# Designing a nanobody against Acinetobacter acylphosphatase

This site on Acinetobacter acylphosphatase spans helix, strand and loop, and it sets greasy side chains beside charged groups and exposed backbone. A binder has to cover the nonpolar surface while compensating any polar groups it strips of water. All structures and outcomes here come from computation, and none has been checked by experiment.

Target sequence: MQQGFYLTVMGKVQGVGYRRWFAKQAQAKGLTGYVKNLANGEVEAVIYGERCAVQEMLDQSLVGPSRAEVTYLHYRSYDQTDDQGFSIVR

Starting nanobody: QVQLQESGGGLVQPGGSLRLSCAASGSILSKGHVGWYRQAPGKQREPVAISIRGGITRYAEPVKGRFTISRDNAQNKVYLQMNSLKPEDTAVYYCWLLNTALFLDSWGQGTQVTVSS

This is the structural model for those sequences.
Amino acid sequence: MQQGFYLTVMGKVQGVGYRRWFAKQAQAKGLTGYVKNLANGEVEAVIYGERCAVQEMLDQSLVGPSRAEVTYLHYRSYDQTDDQGFSIVR
Amino acid sequence: QVQLQESGGGLVQPGGSLRLSCAASGSILSKGHVGWYRQAPGKQREPVAISIRGGITRYAEPVKGRFTISRDNAQNKVYLQMNSLKPEDTAVYYCWLLNTALFLDSWGQGTQVTVSS
């Protein structure tokens, strides 16, 4: 019941604490992967873990921290074994 | 595969109004995140309005104050009320659904909105 997704998050999502908030949410849910700002103003992430935790993280990704304004989430299945925690990538 | 069907598009004069609707087979719209997006000729698809499950709504800056997204859970429909329409609103409008309980996302086929004098 492990699930992995690559996602891109669109909207007002950079410079608003989104990556730090995302990483905290993912770590609290026991997910592995990363979150990173893209040059085009979007945020990309990989999340991997237990099915319910991944579902909750996808729901939360559209909410974001209070200063964020998420307008779209694209995601696709992503098969990756990751024994490391969850990190912010620069 | 879930099929989303938009309706309510058409030709309207500047300053006019239209209401778009989005219907799905089954009751999955009421439990999902839903949104409206548009694509003008030669441009990329862009967000218009999104309704996050739990009540948060967000609007693209060009449409704030003019467009309103709403849900009718009893009819399993989502609407976009479009007021004070401008020529730059001319586009194909698409409904989008994300239902994370089912890991399901889907786009409708689109409905044309043309704002022209």

Residues are numbered sequentially along each chain, without an antibody numbering scheme. Mutations are always in the binder, and each mutant is compared with the parent sequence, the best design so far.

1. D105N removes the charge from a CDR3 aspartate that rests against target Y75. If the binder takes on this mutation, its predicted engagement is impaired. The asparagine only grazes target Y72, L73 and H74, so losing the Y75 contact may be the cost.

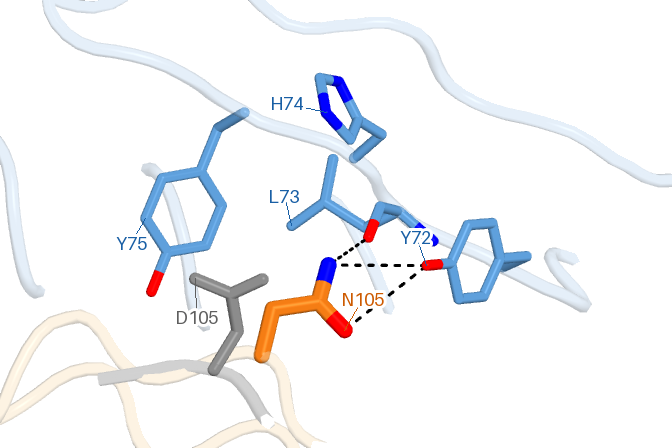
D105N beside target Y72, L73, H74 and Y75, with the old side chain gray, the new one orange and target residues blue. These views use one predicted model apiece and draw its polar contacts as dashes; the text follows the consensus of the predictions, so the two can differ.

2. F103V/L104F/D105V alters CDR3, where F103 contacts target Q3, F5, R51, Q55 and L58. Target Y75 hydrogen-bonds to the backbone of binder F103 and L104 and touches D105. Compared with the parent sequence, the mutant gives far looser predicted binding. V103 reaches only target F5, Q55 and Y75, and those backbone bonds vanish. Removing the broad F103 ring probably contributes, though it is not tested alone.

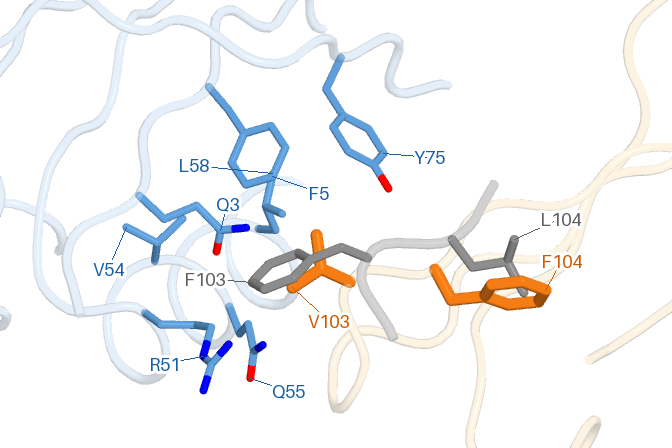
F103V and L104F, with target residues including F5, Q55, L58 and Y75.

3. I52K puts a charge where a CDR2 isoleucine covers target L62 and V63. The computed verdict is detrimental. K52 hydrogen-bonds to the backbone of target L62 and V70, while binder R58 loses its bonds to that region. The lysine apparently displaces a useful neighbor and covers less nonpolar surface.

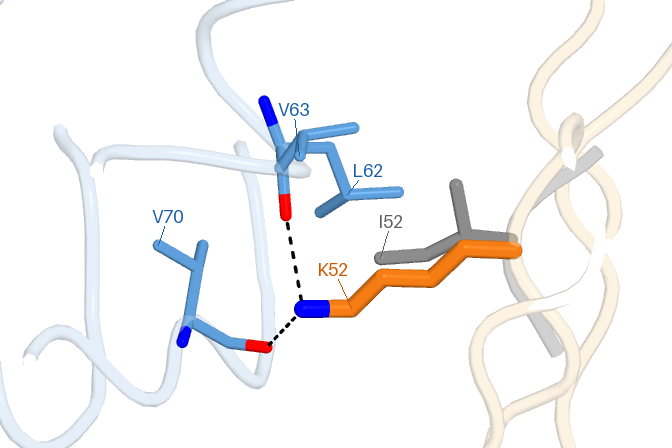
I52K with target L62, V63 and V70.

4. R53I/R58H/A101L replaces R53, salt-bridged to target D59, and R58, bonded to the backbone of target L62, V63 and V70. Binder A101 makes only glancing contact. The combination seems to diminish predicted affinity. I53 has no lasting partner, H58 merely retains contact with target E69, and L101 adds little, so the lost polar interactions are the likely cause.

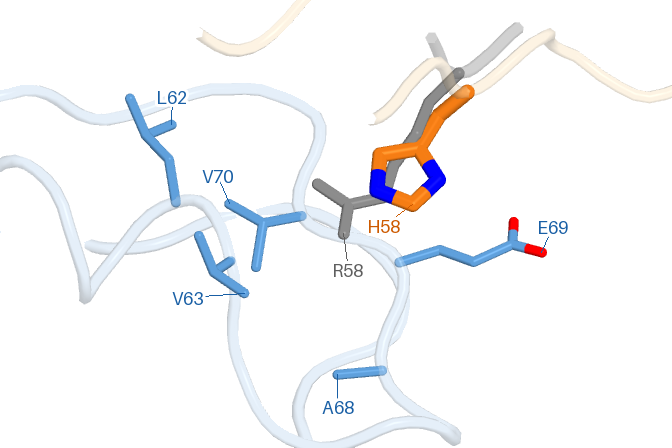
R58H with target L62, V63, E69 and V70.

5. R53K changes the cation paired with target D59. Predicted binding improves, and this mutant becomes the parent sequence. Lysine keeps the salt bridge, and the contacts do not explain its advantage.

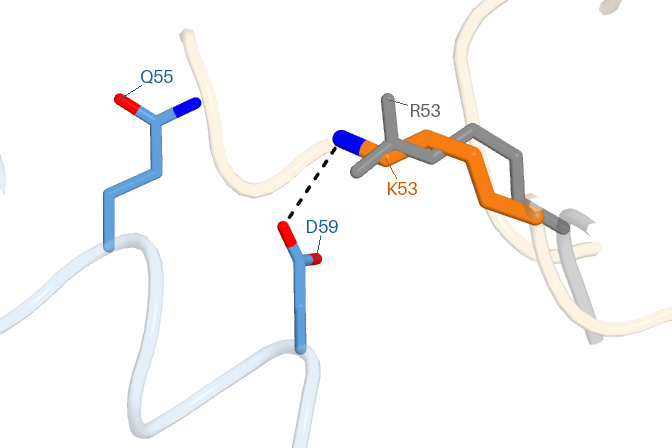
R53K with target Q55 and D59.

6. I52Q/T100R changes I52, which touches target L62, and T100, which sits against target L58 and hydrogen-bonds to D59. Modelled affinity is far lower than that of the parent sequence. The binder cannot be placed reliably, so crowding by the long arginine is only a guess.

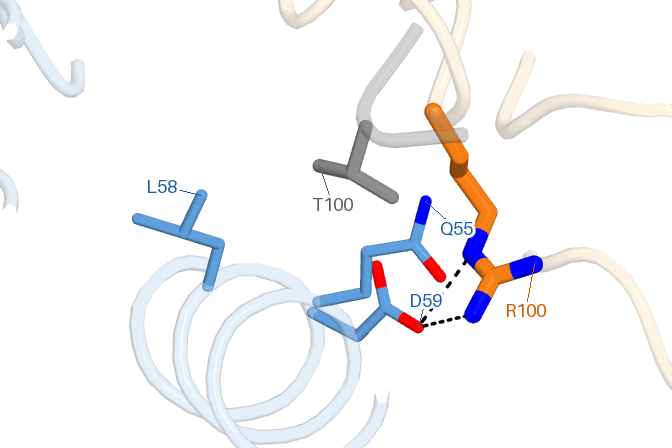
T100R with target Q55, L58 and D59.

7. G32S/I52L/R58N changes a noncontacting CDR1 glycine, the isoleucine against target L62 and the arginine bonded to target backbone. With these mutations, engagement is expected to be enhanced, and all are carried forward. L52 covers target L62 and V63, N58 bonds to the backbone of target V70, and S32 stays off the interface. Binder P47 gains target M10 and Y72, and binder K64 pairs with target E69. Some hydrogen bonds disappear, so the benefit may lie in the overall fit.

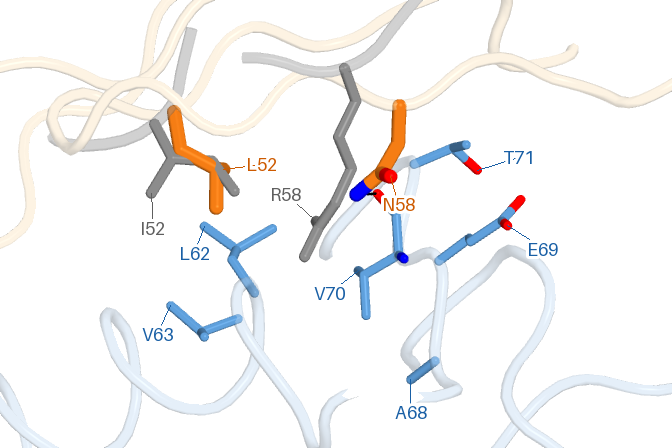
R58N and I52L, with target residues including L62, V63, E69 and V70.

8. H33F/L52Y/Y59V alters H33, hydrogen-bonded to target D59; L52, over target L62 and V63; and Y59, which skims target T71. Relative to the parent sequence, predicted binding is far looser. No dependable arrangement emerges. Phenylalanine cannot replace histidine's hydrogen bond, and tyrosine may be too bulky at position 52.

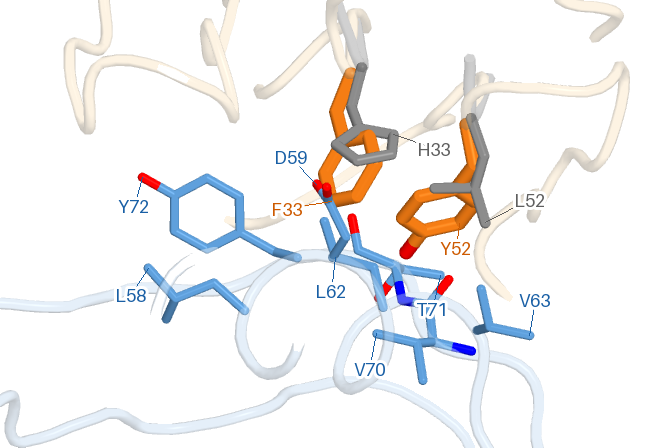
L52Y and H33F laid onto the earlier design's pose, with target residues including D59, L62 and V63.

9. L98M/D105F replaces a leucine lying against target Y75 and an aspartate that now only brushes it. The predicted effect is beneficial, and both mutations join the parent sequence. M98 spans target L73 and Y75, while F105 meets target Y72. A flexible nonpolar chain and a ring plausibly cover this strand better, although their contributions cannot be separated.

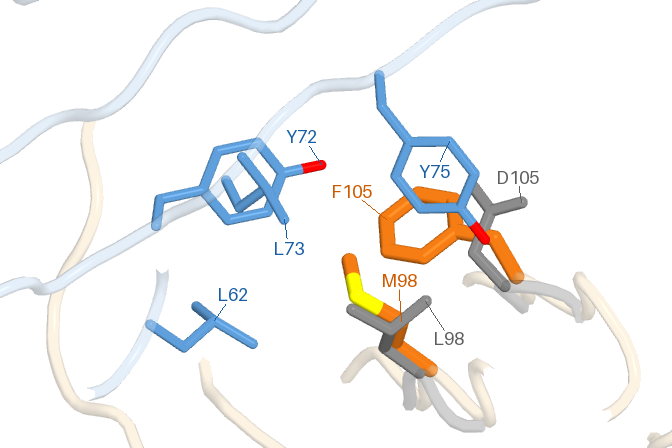
L98M and D105F with target L62, Y72, L73 and Y75.

10. M98P/F105Y changes those same residues facing target Y72, L73 and Y75. The pair appears to diminish predicted affinity sharply, and the geometry of the complex is left uncertain. Proline restricts the backbone and lacks an amide hydrogen, so it may distort CDR3, but the added tyrosine hydroxyl could also matter.

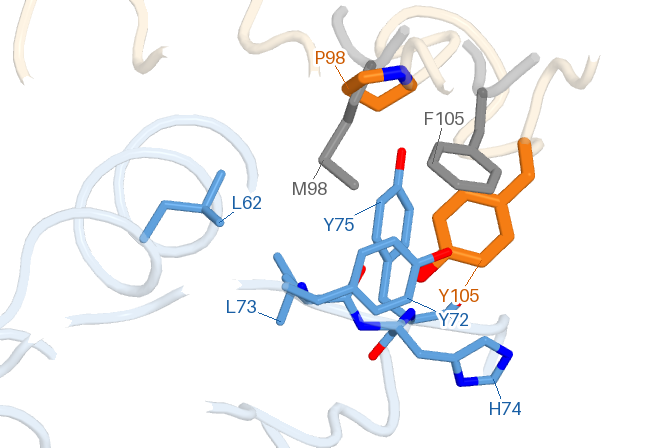
M98P and F105Y laid onto the earlier design's pose, near target Y72, L73 and Y75.

11. G54I/A101R enlarges a noncontacting CDR2 glycine and an alanine whose backbone bonds to target Q55. Predicted binding remains comparable, so the parent sequence stays. I54 grazes target V63, and R101 keeps the backbone bond while adding a salt bridge to target D59. The cost of desolvating and ordering arginine may offset that gain.

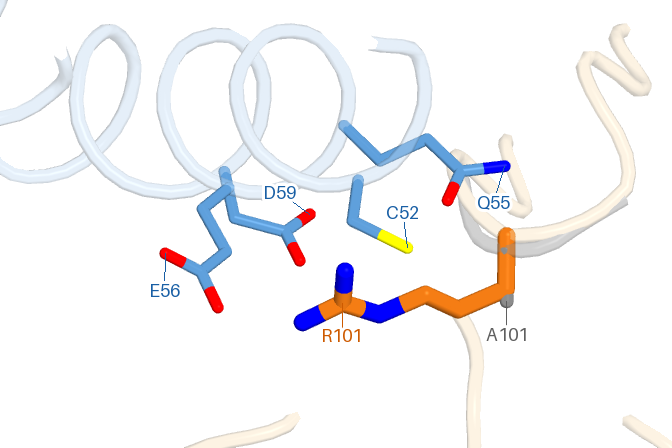
A101R with target C52, Q55, E56 and D59.

12. T100N/F103T replaces the threonine bonded to target Q55 and D59 and the ring lodged among target Q3, F5, R51, Q55 and L58. Computed affinity is much lower than that of the parent sequence. N100 touches target D59 without a hydrogen bond, and T103 only bonds to target Q55. As with mutant 2, shrinking position 103 probably sacrifices nonpolar burial, though T100N may share the blame.

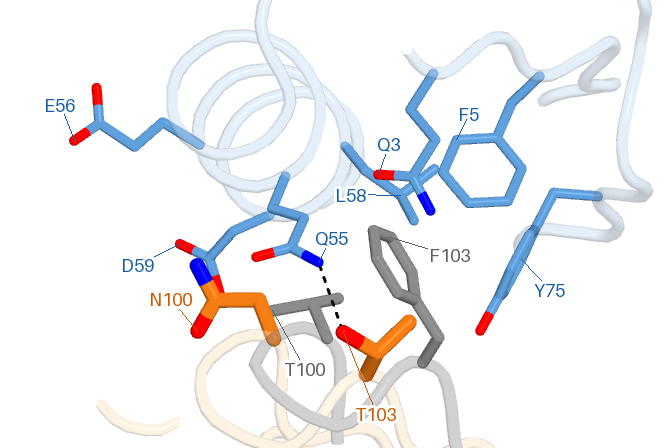
F103T and T100N, with target residues including F5, Q55, L58 and D59.

13. N58I/Y59N/F105H changes N58, bonded to the backbone of target V70; Y59, at the edge of target T71; and F105, against target Y72. If the binder adopts these mutations, engagement is predicted to be severely impaired. I58 and H105 make only faint contact, and N59 makes nothing lasting. Losing both the hydrogen bond and the aromatic packing is a plausible explanation.

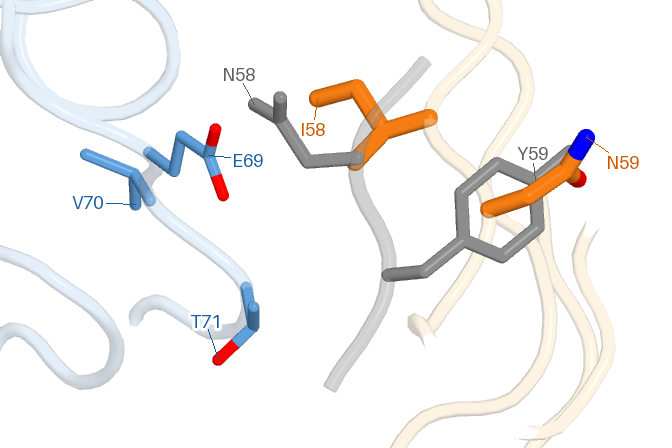
N58I and Y59N with target E69, V70 and T71.

14. K53Y/F105H replaces the lysine paired with target D59 and the ring against target Y72. Set against the parent sequence, it produces far looser modelled binding. Y53 finds no stable partner, and H105 shifts to target H74 and Y75, bonding to the latter's backbone. That bond apparently cannot repay the lost salt bridge and Y72 contact.

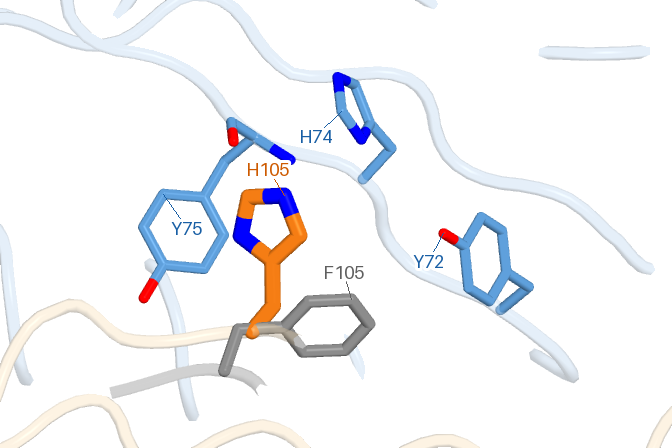
F105H with target Y72, H74 and Y75.

15. A101R alone changes the alanine whose backbone bonds to target Q55. The computed verdict is inconsequential, and alanine stays. The bond persists, as expected of a main-chain interaction, but the salt bridge of mutant 11 does not recur, suggesting that it is marginal.

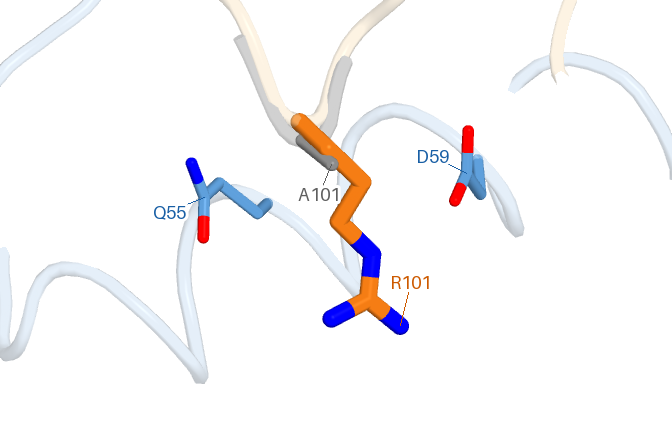
A101R with target Q55 and D59.

16. I50Y/L52F/N58T alters CDR2, where I50 touches target T71, L52 covers target L62 and V63, and N58 bonds to target V70. The set seems to reduce predicted affinity greatly. No trustworthy binding mode is found, so it is conjecture that the new rings overcrowd this surface.

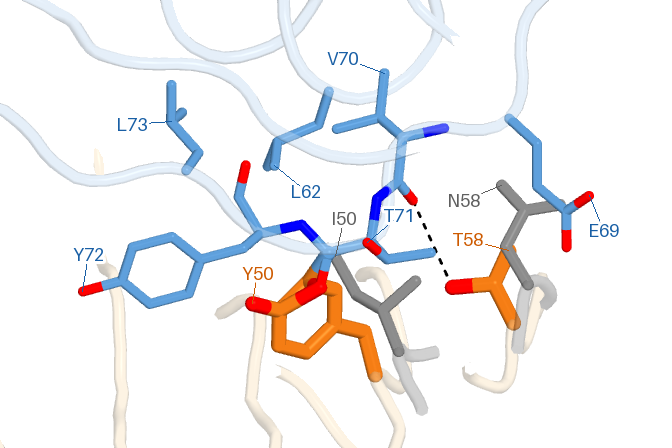
I50Y and N58T laid onto the earlier design's pose, near target E69, V70 and T71.

17. I50L/L52R/L104F changes the same aliphatic pair, facing target T71, L62 and V63, plus a leucine that skims target Y75. Predicted binding deteriorates steeply. Yet the packing survives, R52 bonds to the backbone of target L62, and the F104 backbone bonds to target Y75. The contacts do not explain the loss, though burying a charge at position 52 would fit mutant 3 as well.

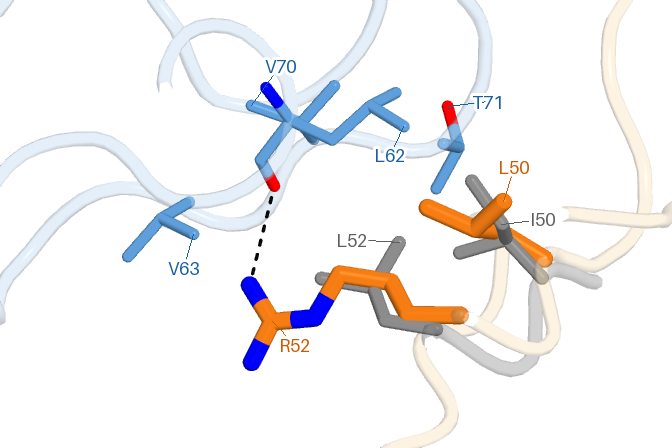
L52R and I50L with target L62, V63, V70 and T71.

The best design overall is mutant 9, which carries G32S/I52L/R53K/R58N/L98M/D105F. Its interface is modelled with confidence, and its predicted binding is far better than that of the starting nanobody.

Final sequence: QVQLQESGGGLVQPGGSLRLSCAASGSILSKSHVGWYRQAPGKQREPVAISLKGGITNYAEPVKGRFTISRDNAQNKVYLQMNSLKPEDTAVYYCWLMNTALFLFSWGQGTQVTVSS

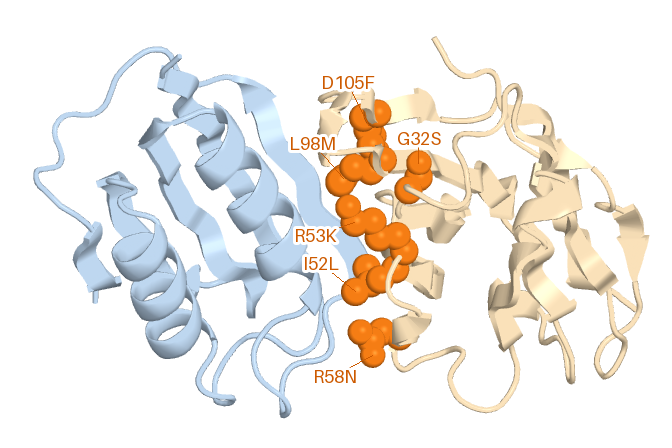
The final complex, with the target pale blue, the binder pale orange and side chains that differ from the start as orange spheres.

Along the target helix, the predictions favor nonpolar cover beside precise polar pairing. They prefer a large hydrophobic ring at binder position 103, against target F5 and L58, and a medium aliphatic residue at 52, over target L62 and V63. Target D59 is served by binder H33, T100 and a cation at 53, where lysine outperforms arginine.

Along the target loop and strand, they favor a binder residue at 58 that can hydrogen-bond to backbone, with methionine at 98 and phenylalanine at 105 together covering target Y72, L73 and Y75. Binder Y37, P47, I50 and W96 complete the packing around target T71 and Y72, and binder K64 pairs with target E69.

The predictions argue against charged, polar or aromatic residues at 52, small ones at 103, proline at 98, histidine at 105 and removing the partners of target D59, although most of this evidence comes from combined mutations. Enlarging binder A101 brings no evident gain, and a new hydrogen bond or salt bridge does not by itself ensure better predicted binding.